# Side-chain swaps in a minibinder against an ArsR-type HTH protein

The target was an HTH arsR-type domain-containing protein from Micromonosporaceae.

Target sequence: MAGQTFLEADSVAAAALLGAIASPVRWRLLAFLADGATRCVCELQPVAAVPTGLLSYHLRVLREAGLVRATRRGTRVYYTIVADLPEQLHRALPAPGYACADPSVDEAVTR

Starting binder sequence: SEEARKAVLRKAVREMAKYLDIVAEHPKLFAAILVRASGGSIKLYPFVEEIVDELVEEHPAAEEIKREVRKIIEKRRAAA

Predicted complex (target, then binder):
Amino acid sequence: MAGQTFLEADSVAAAALLGAIASPVRWRLLAFLADGATRCVCELQPVAAVPTGLLSYHLRVLREAGLVRATRRGTRVYYTIVADLPEQLHRALPAPGYACADPSVDEAVTR
Amino acid sequence: SEEARKAVLRKAVREMAKYLDIVAEHPKLFAAILVRASGGSIKLYPFVEEIVDELVEEHPAAEEIKREVRKIIEKRRAAA
Repeated sequence: MAGQTFLEADSVAAAALLGAIASPVRWRLLAFLADGATRCVCELQPVAAVPTGLLSYHLRVLREAGLVRATRRGTRVYYTIVADLPEQLHRALPAPGYACADPSVDEAVTR
Repeated sequence: SEEARKAVLRKAVREMAKYLDIVAEHPKLFAAILVRASGGSIKLYPFVEEIVDELVEEHPAAEEIKREVRKIIEKRRAAA
């Protein structure tokens, strides 16, 4: 009995994951994040091309499915694709230390 | 069960086939999500490849998606 319940929960999680990408808006958001970059909501708005409230809904669906994660830095929220996906997709991104300081635009900081 | 997860995966890939033109623009992303949906079970990796072949076999992107799934599976086996 209990074993069947656990396996059904795994199937529900798999369905939720695949359902989360069954949307052109969410697919575009994921594709934009697929390079592994961390992006703010302001960068995601034009990609989704929907009102802010609907964008928030779509991002929540992606986050709850485990496809993206949100990091709050000050008053801004940043999104990135879940780490194991970028490992498979595209790794040209120099990724180390990105949890560090608020975006210093000085490229010399990364030396 | 693995059979229940196989049924879920098959149904979901059939739903995604409706958006194949959009999905085909990002075959690596689709492949990565399919492998993740298998729950990381190496027993299901060949099944994921088979259902992609079954559902999208006539589309030019089908071979690219299958190739990307195989690449991910190989990397995960080597890392395990």

All structures and binding effects described here were computed, not measured.

## Ala4Glu

Predicted binding was unchanged by Ala4Glu. In the binder's first helix, Ala4 had only grazed target Ser11, whereas the longer glutamate formed a hydrogen bond with it. Such a bond may gain little where water competes for both partners. The starting design remained the reference, the best design so far.

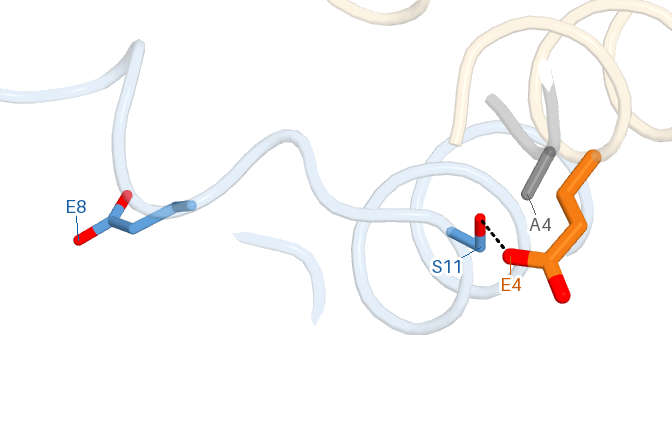
Ala4Glu near target Glu8 and Ser11, with the old side chain in gray, the new one in orange and target residues in blue. Only one of the repeated predictions is pictured each time, with dashes for its possible hydrogen bonds; some don't hold up in repeat predictions, and the text doesn't count them.

## Lys75Arg

The Lys75Arg mutant ranked about level with the reference and was not kept. Lys75, in binder helix 5, had brushed target Gln88, and arginine made no lasting contact. Exchanging one positive side chain for another at this peripheral site seemed to matter little.

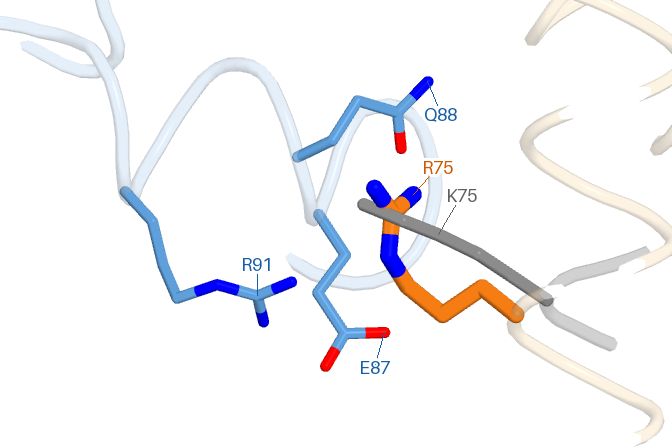
Lys75Arg with target Glu87, Gln88 and Arg91.

## Glu63Lys

Glu63Lys greatly improved predicted binding, and this mutant became the reference. Neither side chain at this position in binder helix 5 touched the target consistently, so the contacts did not explain the gain. The charge reversal might have acted through long-range electrostatics or the binder's own fold.

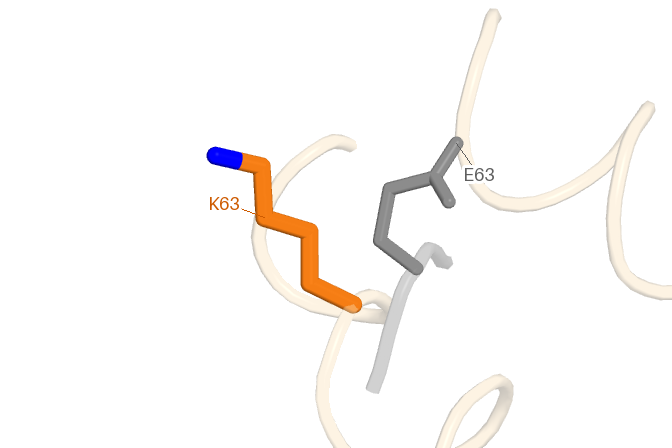
Glu63Lys, with no target residue near enough to be drawn.

## Arg36Tyr

With Arg36Tyr, predicted affinity decreased, and arginine was retained. From binder helix 3, Arg36 had lain against target Leu17, hydrogen-bonded to the Gly66 backbone and formed a salt bridge with Asp84. Tyrosine kept the Leu17 contact and reached target Leu89 and Leu93, but made neither polar interaction. Binder Ala32 also gained contact with target Leu89, while binder Ile33 left target Leu67. The new hydrophobic packing apparently could not replace a positive group suited to a carboxylate and a backbone carbonyl.

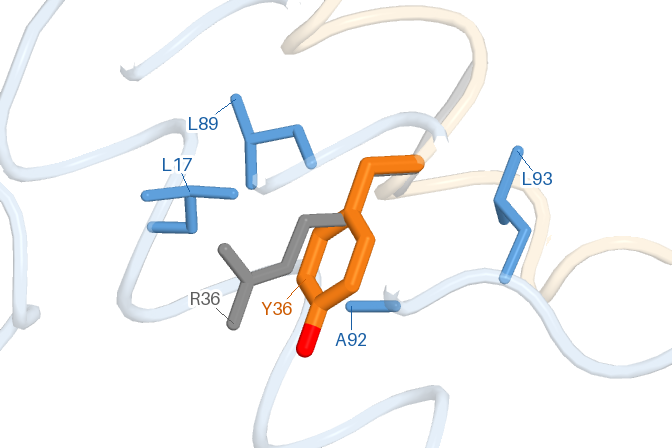
Arg36Tyr with target Leu17, Leu89, Ala92 and Leu93, the old binder superimposed on the new pose.

## Leu29Tyr

Leu29Tyr ranked far lower than the reference and was discarded. Leu29, in binder helix 3, had nestled against target Trp27 and Leu30; tyrosine met Leu85 instead, and the binder shifted. Binder Tyr19, Ile22 and His26 found new contacts, but Arg5 lost its salt bridge to target Asp10, and Met16 lost target Ile21. The long, rigid side chain probably did not fit the space that leucine had filled.

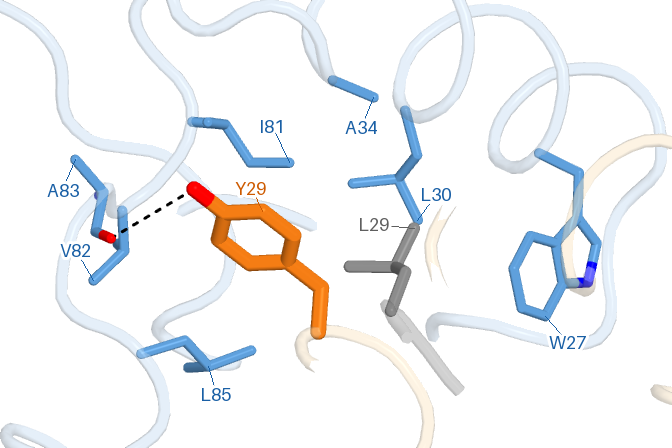
Leu29Tyr among target Trp27, Leu30, Ala34, Ile81, Val82, Ala83 and Leu85.

## Lys28His

Lys28His reduced predicted binding, so lysine stayed. This residue in binder helix 3 had made only glancing contact with target Gln88, while histidine rested against target His90. That contact did not account for the decline, although losing a positive charge near target Glu87 may have contributed.

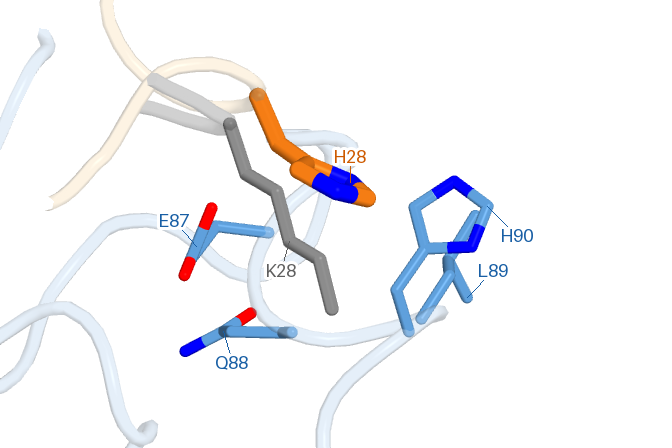
Lys28His beside target Glu87, Gln88, Leu89 and His90.

## Ala12Val + Tyr19Asn

The double mutant Ala12Val + Tyr19Asn ranked lower and was set aside. In binder helix 1, Ala12 had touched target Leu18, whereas valine touched Ile21. In the following binder loop, Tyr19 had covered target Ala22 and Pro24, whereas asparagine packed against Trp27 and hydrogen-bonded to it.

The binder moved, gaining contacts through Lys11, Ile22 and His26, but its Val8 separated from target Ala15 and its Met16 from target Ile21 and Ala22. Either the bulkier valine or the missing ring could have been responsible.

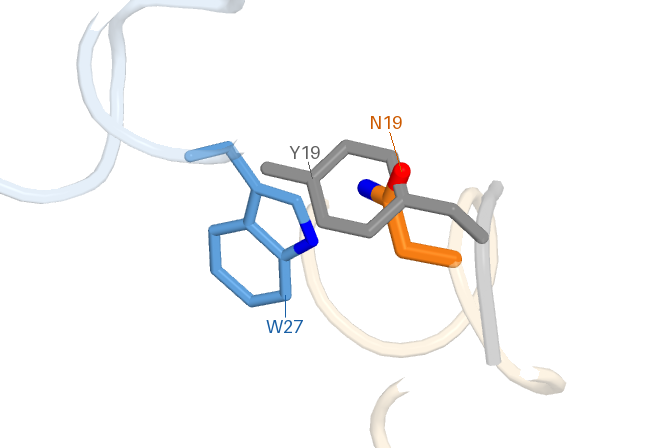
Tyr19Asn with target Trp27, the old binder superimposed on the new pose.

## Arg36His + Ala37Leu

Predicted affinity decreased sharply with Arg36His + Ala37Leu, and neither swap was kept. The mutant could not be placed reliably on the target, so its contacts were unknown. Histidine, shorter and mostly neutral, was unlikely to reproduce arginine's salt bridge to target Asp84. Leucine may also have crowded target Leu18, which Ala37 had touched from binder helix 3. The two effects could not be separated.

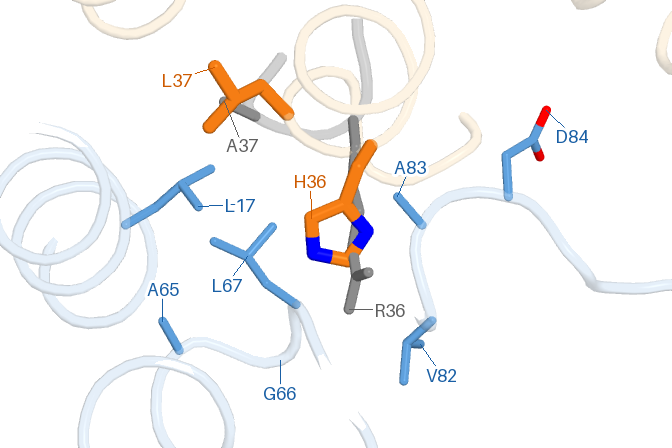
Arg36His + Ala37Leu with target Leu17, Ala65, Gly66, Leu67, Val82, Ala83 and Asp84.

## Tyr19Phe

Tyr19Phe improved predicted binding and joined Lys63 in the reference. Tyrosine in this binder loop had contacted target Ala22 and Pro24; phenylalanine kept both and added Ser23 and Trp27. Without the hydroxyl, the ring may have settled more fully onto this largely nonpolar surface.

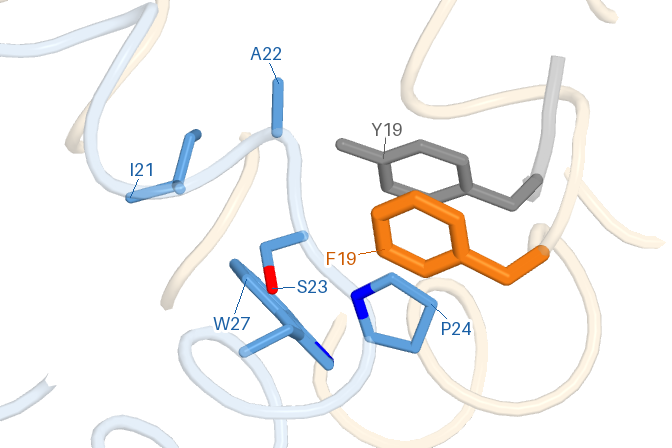
Tyr19Phe with target Ile21, Ala22, Ser23, Pro24 and Trp27.

## Ala32Tyr

Predicted binding was strongly reduced by Ala32Tyr, which was not carried forward. Ala32, in binder helix 3, had skimmed target Pro86. Tyrosine pressed against Asp84 and Leu85 in the same target loop, and the binder was displaced. Although binder Arg36 gained a hydrogen bond to the target Gly66 backbone, Met16 lost target Ala22 and Phe30 lost target Ile21. The ring seemed to lever the binder away from its central hydrophobic contacts.

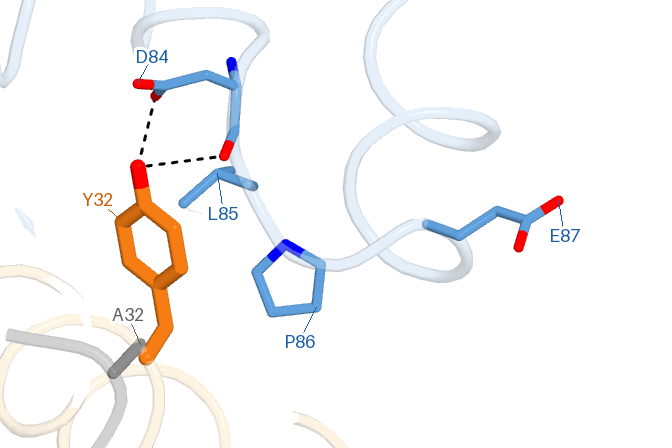
Ala32Tyr against target Asp84, Leu85, Pro86 and Glu87.

## Ala12Asn

Ala12Asn left predicted binding essentially unchanged, and the reference stood. Asparagine lay against target Leu18 as alanine had, and binder Ala37 picked up contact with target Leu17. This position in binder helix 1 thus appeared to tolerate a somewhat larger, polar side chain.

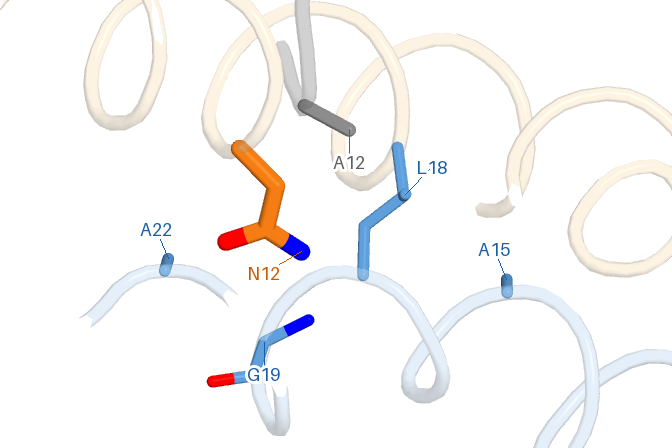
Ala12Asn near target Ala15, Leu18, Gly19 and Ala22.

## His26Tyr

The His26Tyr mutant ranked much lower and was dropped. His26, in the loop before binder helix 3, had rested on target Ala31; tyrosine preserved this contact and added Trp27. The contacts offered no explanation for so large a decline, though the bigger ring might have strained the binder loop.

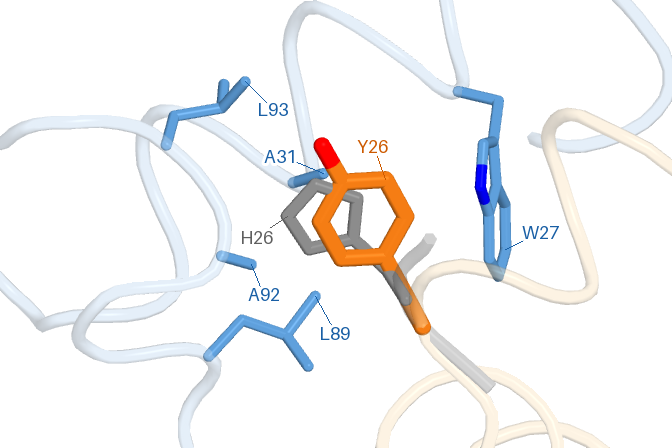
His26Tyr with target Trp27, Ala31, Leu89, Ala92 and Leu93.

## Phe19Lys

Predicted affinity decreased with Phe19Lys, so phenylalanine remained. Its ring had spanned target Ala22, Ser23, Pro24 and Trp27, whereas lysine only hydrogen-bonded to the Ala22 backbone. The binder shifted, and its Arg36 gained a hydrogen bond to the target Gly66 backbone. These polar bonds seemed a poor exchange for broad nonpolar packing.

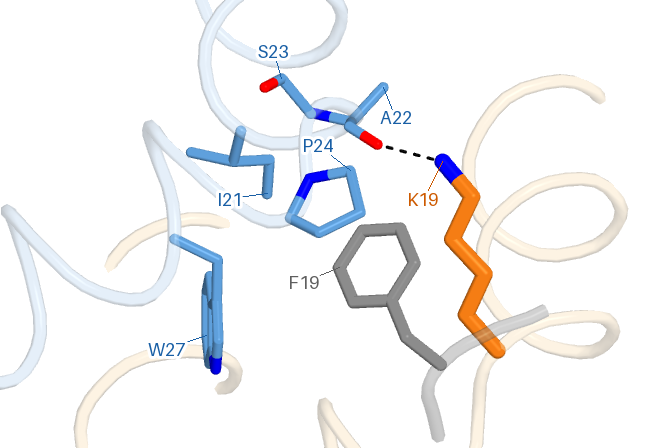
Phe19Lys with target Ile21, Ala22, Ser23, Pro24 and Trp27.

## Val23Ala

Val23Ala greatly reduced predicted binding and was not adopted. In binder helix 2, alanine still touched target Trp27, as valine had, but the backbone hydrogen bond from binder Ile22 to Trp27 disappeared. Binder Met16 and Leu29 also lost target Ala22 and Ala31, respectively, while binder Ala32 gained target Leu85. Valine's branched side chain probably supported the packing around the tryptophan.

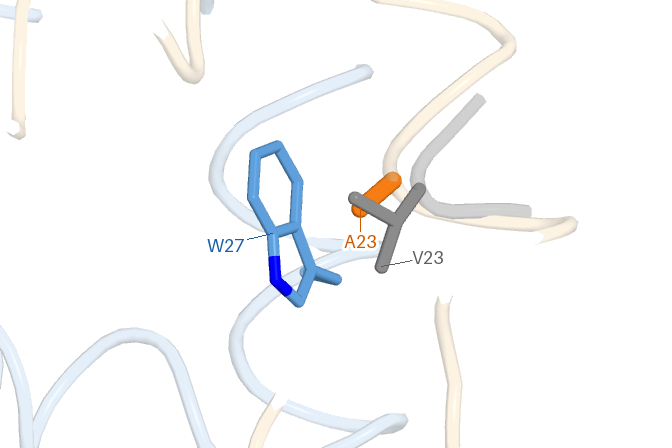
Val23Ala beside target Trp27.

## Ala12Gly + Ile22Glu

Ala12Gly + Ile22Glu ranked higher, and both swaps entered the reference. Glycine retained only a faint contact with target Leu18, where alanine had packed. In binder helix 2, Ile22 had lain against target Pro24, Trp27 and Arg28. Glutamate gave up that packing but preserved the backbone hydrogen bond to Trp27 and formed a salt bridge with Arg28. This charge pairing was a plausible source of the gain, but neither swap was tested alone.

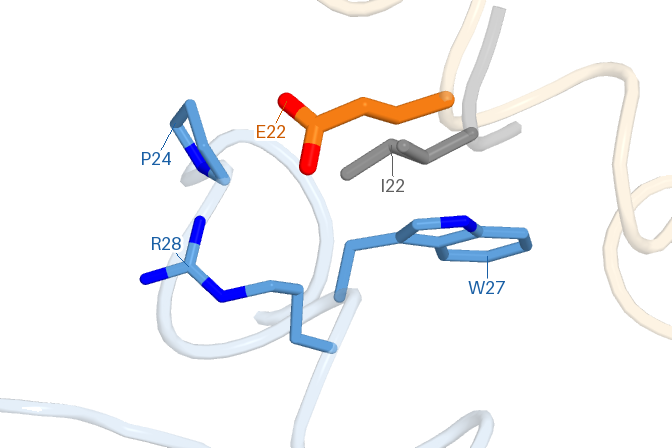
Ile22Glu with target Pro24, Trp27 and Arg28.

## Phe19Leu

Phe19Leu caused a large decrease in predicted affinity, and the reference was unchanged. Leucine touched only target Pro24, giving up the ring's contacts with Ala22, Ser23 and Trp27. Hydrophobicity alone therefore seemed insufficient in this binder loop, where a flat aromatic face covered the target more broadly.

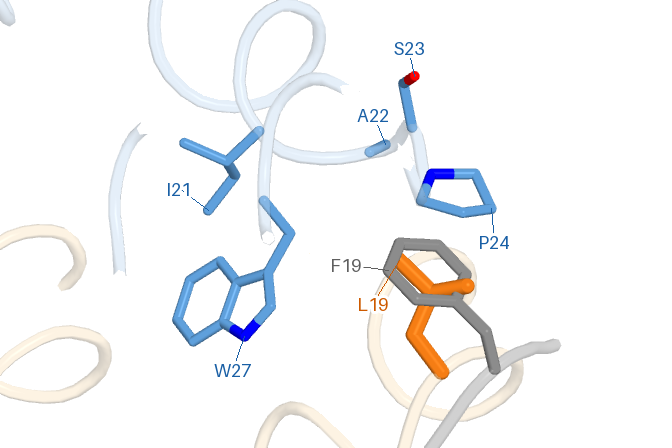
Phe19Leu with target Ile21, Ala22, Ser23, Pro24 and Trp27.

## The resulting design and the target's preferences

The best design carried Ala12Gly + Tyr19Phe + Ile22Glu + Glu63Lys. It ranked far higher than the starting binder, and its interface was predicted with confidence.

Final binder sequence: SEEARKAVLRKGVREMAKFLDEVAEHPKLFAAILVRASGGSIKLYPFVEEIVDELVEEHPAAKEIKREVRKIIEKRRAAA

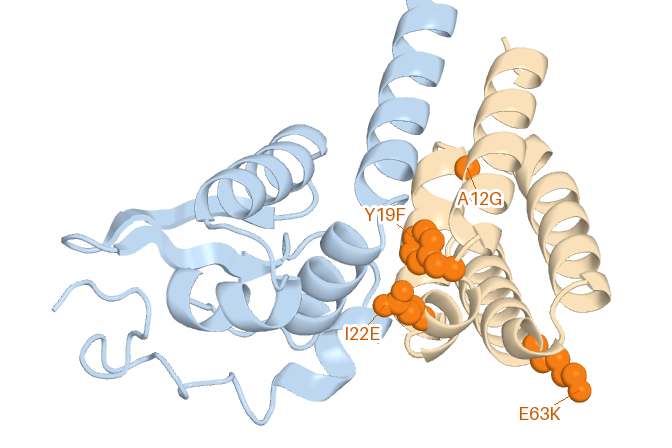
The final complex, with the target in pale blue, the binder in pale orange and side chains differing from the start as orange spheres.

The predictions favored a close-fitting hydrophobic surface around target Ile21 and Trp27, supplied by binder Met16, Phe19, Val23, Leu29, Phe30 and Ile33. Phenylalanine was the best residue tried at position 19, valine outranked alanine at 23, and leucine outranked tyrosine at 29. Binder Arg5 and Val8, never varied, extended the interface to target Asp10, Ala14 and Ala15.

Around this core, the predictions favored complementary charges: binder Arg36 for target Asp84, and binder Glu22, introduced alongside Gly12, for target Arg28. They also preferred lysine at binder positions 28 and 63, for reasons the contacts left open. Binder positions 4, 12 and 75 tolerated the single swaps tried.

The predictions argued against removing the ring at binder position 19, shrinking Val23, replacing Arg36, or putting tyrosine in place of His26, Leu29 or Ala32. On this target, a larger side chain that made new contacts often ranked lower, particularly when it disturbed the existing packing or displaced a salt bridge.